# Mutating an antibody Fv against BetI

The target is the HTH-type transcriptional regulator BetI from Pseudomonadota.

Target sequence: MGRKNIKLIRKQELIQASITAIYRHGFADLTVNQIAQDAETSTGSIHYYFGGKEALLEATMRHLLSRLHDAAVSRLSGLSQPTERLEAVVLANFDETFMSIETCRVWTQFWAYAPYHQGLSRLQKLNKARVRSNLAAELKQLFPEQSVNAMVGAVQAFMDGVWVQAAQSQHEPDLVHIQERAREFLAHSLSLRAITAE

Starting Fv, numbered sequentially along each chain: VH: DVQLQESGPSLVKPSQTLSLTCSVTGDSVSSKAWSWIRKFPGNRLEYMGYVSPGGIIFYNPSLKSRISITRDTSKNQYYLDLNSVTTEDTATYYCANRLGAYWGQGTLVTVSA VL: DIVLTQSPATLSVTPGNSVSLSCRASQSVFEDLHWYQQKSHESPRLLIKFASKLVSGIPSRFSGSGSGTDFTLSINSVETEDFGMYFCQQSFDVLRTFGGGTKLEIK

Predicted complex (target, then binder):
Amino acid sequence: MGRKNIKLIRKQELIQASITAIYRHGFADLTVNQIAQDAETSTGSIHYYFGGKEALLEATMRHLLSRLHDAAVSRLSGLSQPTERLEAVVLANFDETFMSIETCRVWTQFWAYAPYHQGLSRLQKLNKARVRSNLAAELKQLFPEQSVNAMVGAVQAFMDGVWVQAAQSQHEPDLVHIQERAREFLAHSLSLRAITAE
Amino acid sequence: DVQLQESGPSLVKPSQTLSLTCSVTGDSVSSKAWSWIRKFPGNRLEYMGYVSPGGIIFYNPSLKSRISITRDTSKNQYYLDLNSVTTEDTATYYCANRLGAYWGQGTLVTVSA
Amino acid sequence: DIVLTQSPATLSVTPGNSVSLSCRASQSVFEDLHWYQQKSHESPRLLIKFASKLVSGIPSRFSGSGSGTDFTLSINSVETEDFGMYFCQQSFDVLRTFGGGTKLEIK
């Protein structure tokens, strides 16, 4: 293991500590000192690796985007049918490697905080564009062209609503139940397509 | 009230795998970073590696591919495996949390034919 | 690897006198430097974390100072139970390293 890989491991540890600190303390009054305490490190070390709090928070959000991407890639693997691929894109948002009470609370705070911070706002726009593109790629094959944007919006609103509700819970999300409700939502949407296509 | 206790063999033959268990009480093995540290004859301490709460693992490069650190959340234990040992691996082995606030009592492991 | 050099290797002191132990890092570790005591047949005991923060339950005669590359552990009015080995350890790098130790012994 080279010195470059050791530095990357340290950055990953600080990103995870940032997630934990946001979960415990929230965004509003979060300080580099609180992150340093949770990471078992000095504030000097955080400044060395990232340059400061804002850069660390941007790296943290980018890390969560990467975890969502990895879940989507994994679930799409080997699937060619649009209905299966649509389900995979949606279920990636509720994947056990990504969704937890911790990530739910961190993500919803990023959503609330992003409009007030240019770097986080850019990452939020990137995430929404990527999710929209993944949904649209499959919905275009399943719905009339004029309905695709409305369906993308509806599916995004469903996923966001589930995340907001999970973030307000006192318990870890029941991923089996959430995934079942997501499948039912998609099945009903496709059933209505079949009725109206005539 | 966090307590750590090492268990495993005190004598291991050259070329075998040294396997140790650390039992954790008073805290979850998944909530902190947990380490293995050894002390050689002559008072030299070596940090062998650790596992982080998120599952990030670090191994001392001097141990190369010989070392493995794993954990079992259901038993609240974490483990050290050191492959292909030689007499140079004779040391007192400690489990500790990564910051070093809590240590086991240590276990002397002798590697001898 | 970050090398920590402790000096002196052995320090002889009469109980009641004060001492300082030195730890020098081969590169900056900021404040990520910790001090341990180890008596014969015991596990290491954390005294000072992050250069200067006294650990709960450690007597106030122990103090730490320094940042970057040069660090000092001070013991004001050494007591008989303080004799033993003292190690510094850095946690700035993922590869944590220890100093070679200072033996504190009765003069």

All structures and binding effects described here come from computation, with no measurement behind them.

## Heavy A33->G

Heavy A33, in CDR-H1, has no lasting contact with the target. The glycine variant scores level with the starting design, which remains the incumbent. G33 does not reach BetI either, so the lost methyl group probably matters little to the interface.

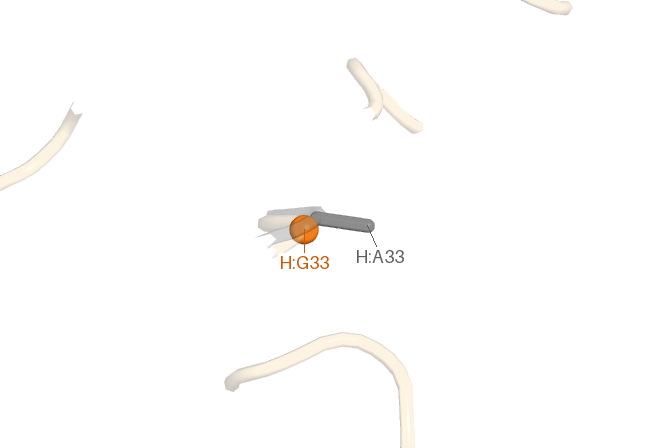
Heavy A33->G, with the old side chain in gray and the new in orange; target residues, blue in these close-ups, are too distant to appear here. Throughout, dashed lines are the polar contacts of just the one model drawn; the description keeps to bonds found in a majority of the models.

## Heavy P53->K, light S91->G and light D93->E

Heavy P53 in CDR-H2 makes no steady contact. In CDR-L3, light S91 grazes target R10 and light D93 forms a salt bridge with target R3.

The variant scores above the incumbent and replaces it, carrying all three mutations forward. Heavy K53 hydrogen-bonds to the backbone of target D38, and heavy R98 to that of target A39. Light G91 and E93 both make backbone hydrogen bonds to target R10. These bonds plausibly outweigh the loss of the R3 bridge and some aromatic packing, though no single mutation can be credited.

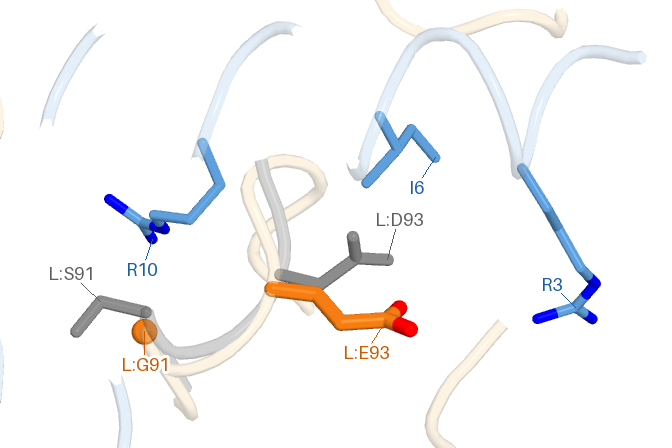
Light D93->E and S91->G beside target R3, I6 and R10.

## Heavy Y50->L, heavy F58->Y and light L95->D

In CDR-H2, heavy Y50 lies against target E13 and hydrogen-bonds to it, while heavy F58 rests on target I9. Light L95 in CDR-L3 brushes target I6.

This combination scores far below the incumbent, and no reliable complex is predicted. Leucine cannot supply the tyrosine's hydrogen bond, and aspartate is a poor neighbor for isoleucine. Either could contribute, but there are no contacts to inspect.

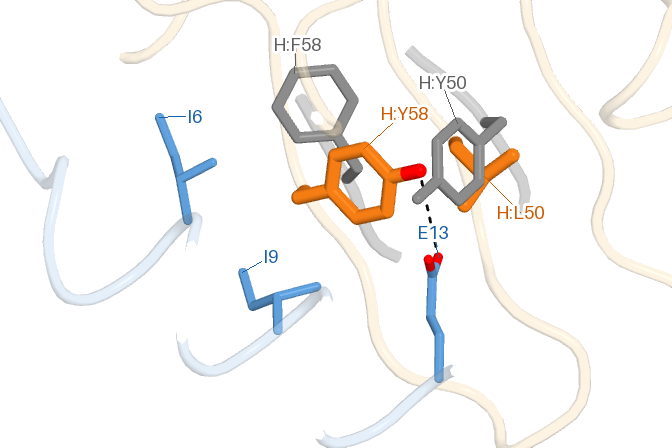
Heavy F58->Y and Y50->L, shown with target I6, I9 and E13.

## Heavy R98->K

Heavy R98 in CDR-H3 forms salt bridges with target E13 and E40 and hydrogen-bonds to the A39 backbone, despite the like charge of target R10 nearby.

With lysine, the design scores far below the incumbent. K98 keeps the E13 bridge but merely lies against E40, and the backbone bonds to target A39 and, from heavy K53, to D38 disappear. Positive charge alone is evidently insufficient. Arginine's broad guanidinium group can engage several partners at once, which lysine's compact amine probably cannot manage here.

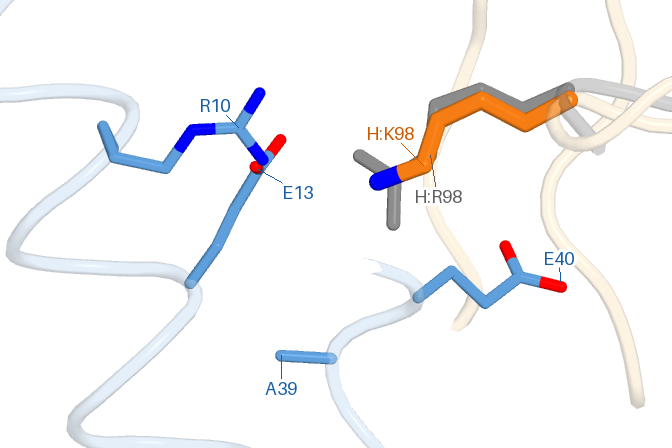
Heavy R98->K among target R10, E13, A39 and E40.

## Light F92->E

Light F92 in CDR-L3 sets its ring against target S45 and Y48 and makes a backbone hydrogen bond to R10.

Glutamate scores far below the incumbent, leaving the complex without a dependable predicted arrangement. Since this is the only mutation, the position clearly matters to the prediction. The likely reason is that this helical surface needs a large nonpolar partner, whereas a carboxylate covers less of it and is costly to shield from water.

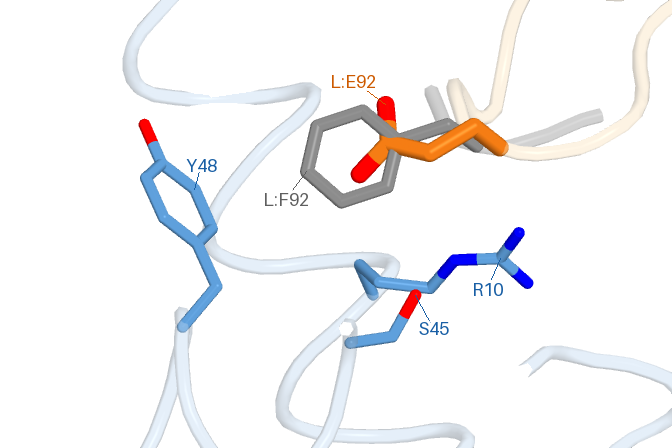
Light F92->E with target R10, S45 and Y48.

## Heavy R98->H, light F50->H and light G91->W

Heavy R98 links target E13, A39 and E40. Light F50 in CDR-L2 leans on target T41, and light G91 bonds to R10 through its backbone.

The result scores below the incumbent. Heavy H98 only skims E13, while light H50 contacts E40 and T41, and light W91 retains the backbone bond. The light chain gains contacts with target S45, Y48 and Y49 but loses some with R10. Histidine is shorter than arginine and usually neutral, so the missing salt bridges are a plausible cause, although the mutations are not separated.

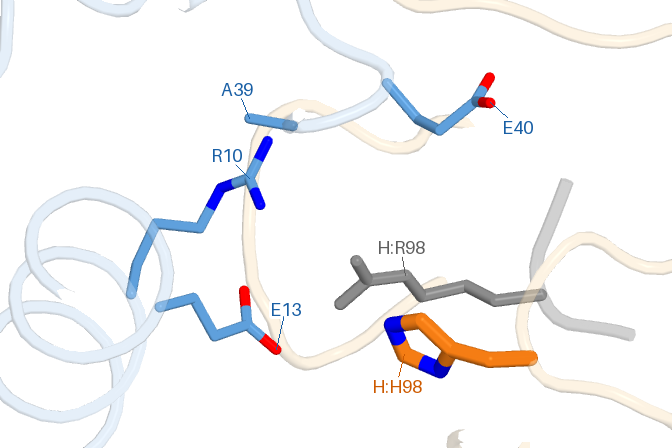
Heavy R98->H near target R10, E13, A39 and E40.

## Heavy Y50->L, light F30->S and light F92->T

All three original residues are aromatic. Heavy Y50 bonds to target E13, light F30 in CDR-L1 covers target G44, and light F92 lies against target S45 and Y48.

The variant scores far below the incumbent, with no trustworthy placement on BetI. Removing so much ring surface probably leaves too little close packing. This agrees with the earlier result at light 92, but does not establish what the other two rings contribute individually.

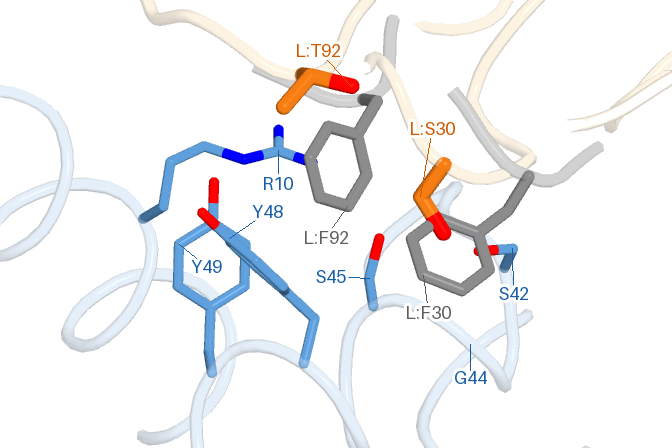
Light F92->T and F30->S facing target R10, S42, G44, S45, Y48 and Y49.

## Heavy G54->H

Heavy G54 in CDR-H2 has no side chain and no persistent target contact.

Histidine scores above the incumbent and is carried forward. Its ring rests on target Q16 and hydrogen-bonds to T20 and D38, while neighboring heavy K53 gives up its bond to the D38 backbone. Imidazole can both donate and accept hydrogen bonds, which suits a hydroxyl and a carboxylate. The gain probably comes from extending the interface onto this polar helical patch.

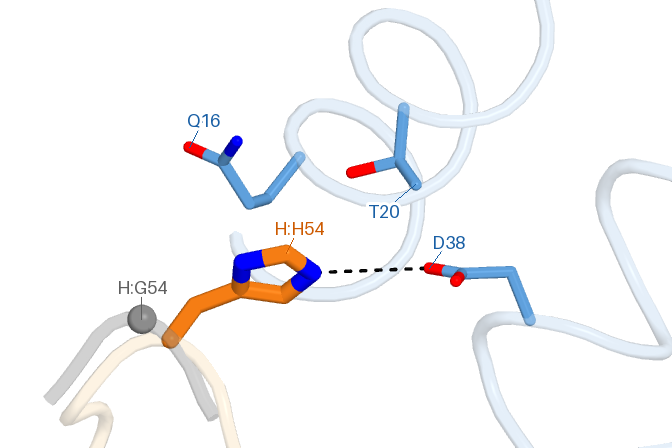
Heavy G54->H alongside target Q16, T20 and D38.

## Light V94->A

Light V94 in CDR-L3 nestles against target I6, I9 and R10.

The alanine variant scores above the incumbent and takes its place. A94 still touches I9 and R10 but no longer I6, and light E93 loses its backbone bond to R10. Elsewhere, light F30 regains contact with target Y48, and light D32 settles against target T41 and S42. A smaller, unbranched side chain may let the light chain seat more closely, so that trimming one residue improves packing at others.

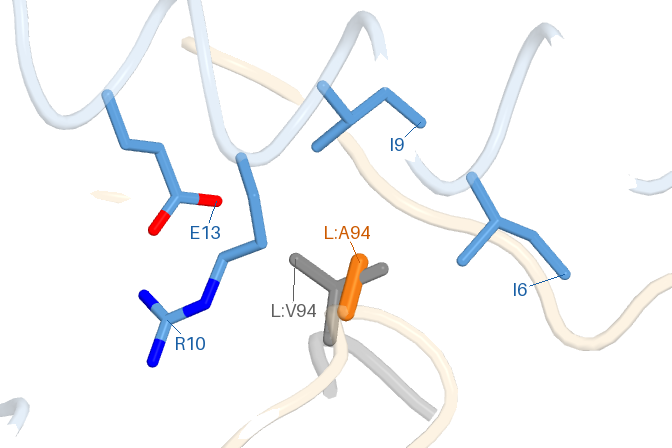
Light V94->A next to target I6, I9, R10 and E13.

## Heavy K53->N, H54->S and I56->N

In the incumbent's CDR-H2, heavy K53 now forms a salt bridge with target D38. Heavy H54 engages target Q16, T20 and D38, and heavy I56 lies across target Q12 and E13.

Together the replacements score far below the incumbent. N53 has no steady partner, S54 retains only contact with Q16, and N56 hardly reaches Q12. Polarity alone does not seem to satisfy this polar surface, as the new residues probably lack the necessary reach, charge and bulk.

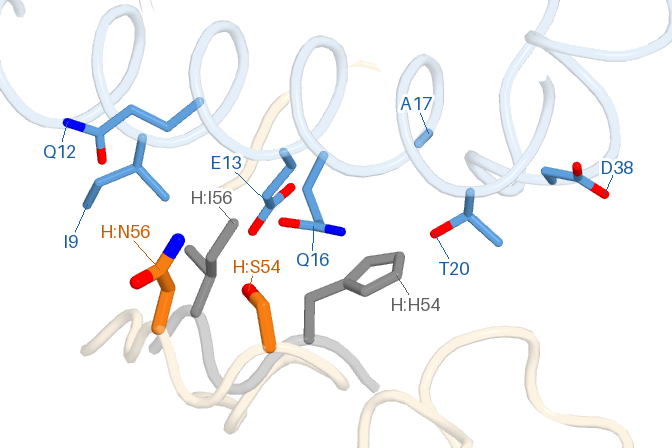
Heavy H54->S and I56->N with target I9, Q12, E13, Q16, A17, T20 and D38.

## Light R96->Q

Light R96 in CDR-L3 sits close to target R10, a potentially repulsive pairing.

Glutamine scores on a par with the incumbent, which stays. Q96 has no stable target contact, and heavy K53 adds packing against target D38. Removing the like charge brings no clear predicted benefit, so the repulsion may be mild or offset by something else the arginine does.

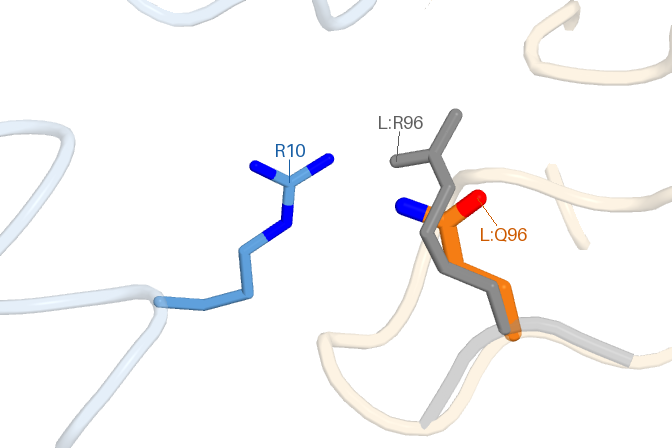
Light R96->Q and target R10.

## Heavy Y50->D, I56->V and L99->I

Heavy Y50 hydrogen-bonds to target E13, heavy I56 touches Q12 and E13, and heavy L99 in CDR-H3 rests against target E40.

This variant scores below the incumbent. V56 and I99 preserve their predecessors' contacts, but D50 puts a negative charge beside E13. Heavy R98 also loses its links to A39 and E40. Trading a hydrogen bond for repulsion is the likeliest explanation, though the aspartate is not tested alone.

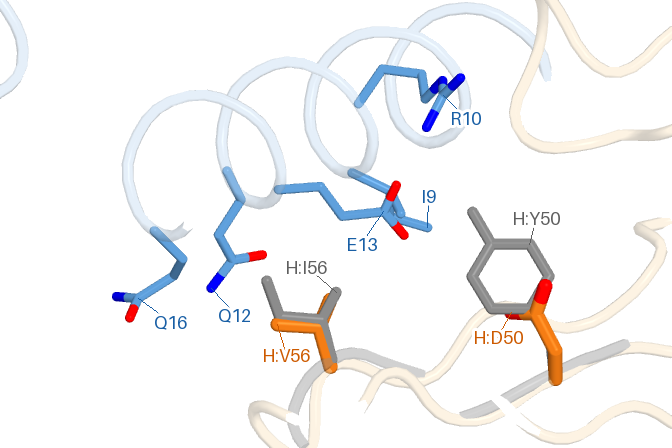
Heavy I56->V and Y50->D opposite target I9, R10, Q12, E13 and Q16.

## Light F50->I, E93->Q and L95->I

At this stage light F50 covers target E40 and T41, light E93 forms a salt bridge with target R3 and touches I6, and light L95 also contacts I6.

The trio scores below the incumbent. I95 keeps I6, but I50 holds only T41, and neutral Q93 loses the bridge and just grazes target R10 and Y49. New light-chain hydrogen bonds to target S45 and Y49 appear, while heavy-chain bonds to D38 and A39 vanish. The losses across both chains suggest a small shift of the whole Fv.

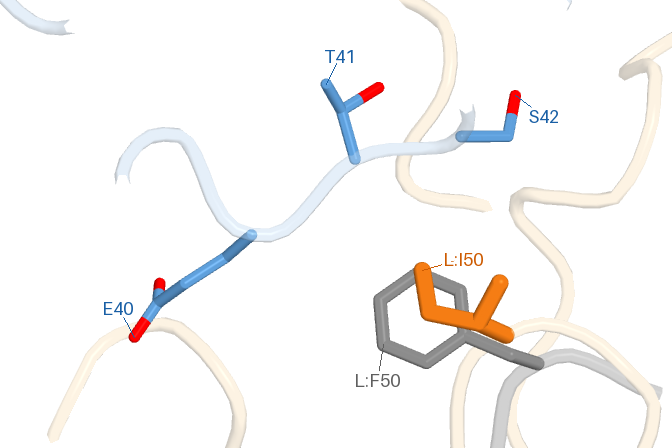
Light F50->I by target E40, T41 and S42.

## Heavy F58->A

Heavy F58 places its ring on target I9. With alanine there, the design scores about even with the incumbent, and the mutation is not kept. A58 still contacts I9, suggesting that a small nonpolar group suffices. Unlike the ring at light 92, this one appears dispensable.

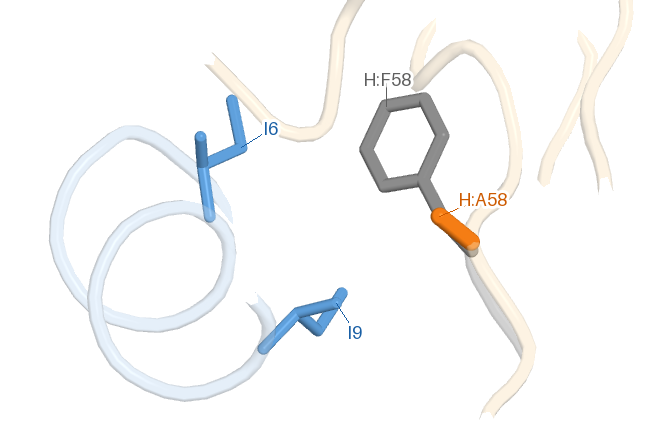
Heavy F58->A near target I6 and I9.

## Heavy K32->R, S52->N and L99->M

Heavy K32 in CDR-H1 and S52 in CDR-H2 have no consistent target contacts, while heavy L99 leans on target E40.

The variant scores much the same as the incumbent, which is retained. R32 stays clear of BetI, N52 brushes target E13, and M99 takes over the E40 contact. Light D32 loses some packing against target S42. These conservative exchanges probably leave the important interactions largely intact.

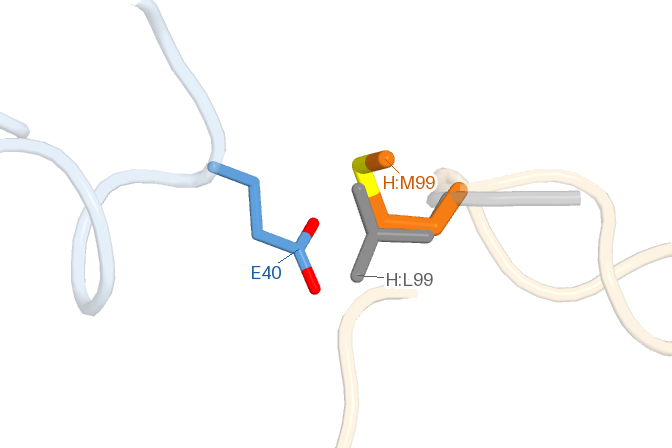
Heavy L99->M beside target E40.

## Light R96->D

Light R96 lies near the positive charge of target R10, and aspartate reverses the binder's side of that pairing.

The reversal scores below the incumbent and is dropped. D96 forms no salt bridge or other steady target contact. Heavy K53 gains a bond to the D38 backbone, but heavy R98 loses target A39 and E40. Since neutral glutamine is tolerated, the added negative charge may be drawing R98 away from its partners.

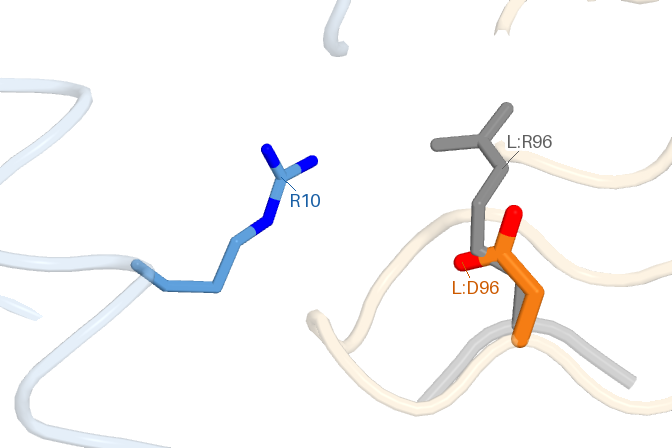
Light R96->D and target R10.

## What the predictions favor against BetI

The best design combines heavy P53->K and G54->H with light S91->G, D93->E and V94->A. It scores far above the starting Fv, and its interface is predicted with confidence.

Final sequence: VH: DVQLQESGPSLVKPSQTLSLTCSVTGDSVSSKAWSWIRKFPGNRLEYMGYVSKHGIIFYNPSLKSRISITRDTSKNQYYLDLNSVTTEDTATYYCANRLGAYWGQGTLVTVSA VL: DIVLTQSPATLSVTPGNSVSLSCRASQSVFEDLHWYQQKSHESPRLLIKFASKLVSGIPSRFSGSGSGTDFTLSINSVETEDFGMYFCQQGFEALRTFGGGTKLEIK

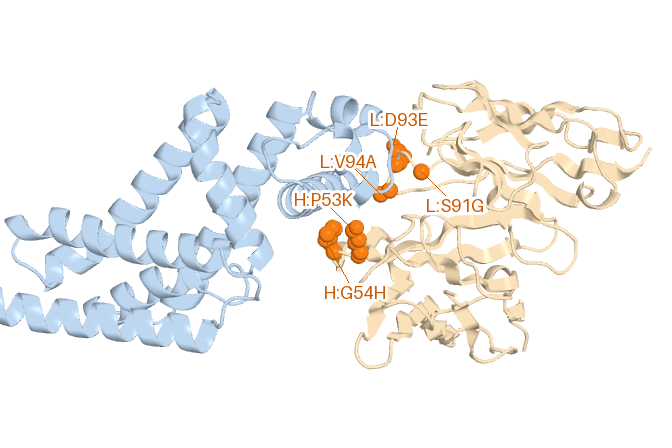
The final complex, with BetI in pale blue, the Fv in pale orange and the side chains that differ from the start as orange spheres.

On the heavy chain, the predictions favor arginine specifically at 98, spanning target E13, A39 and E40. They also favor histidine at 54 for target Q16, T20 and D38. Lysine at 53 pairs with D38, tyrosine at 50 bonds to E13, and a branched nonpolar residue at 56 covers Q12 and E13, although these three are judged only in combinations.

On the light chain, the favored pattern is phenylalanine at 92 against target S45, Y48 and Y49, with a small residue at 94 against I9 and R10. Glycine at 91 bonds to R10 through its backbone, and glutamate at 93 pairs with R3. Light F30, D32 and F50 complete the contact with target G44 and the E40 to S42 loop, though none is tested alone.

Heavy 33 and 58 tolerate smaller residues, and light 96 tolerates a neutral one. The predictions argue against replacing heavy R98, shortening the contacting side chains of CDR-H2 together, or placing an acid at light 92, light 96 or probably heavy 50.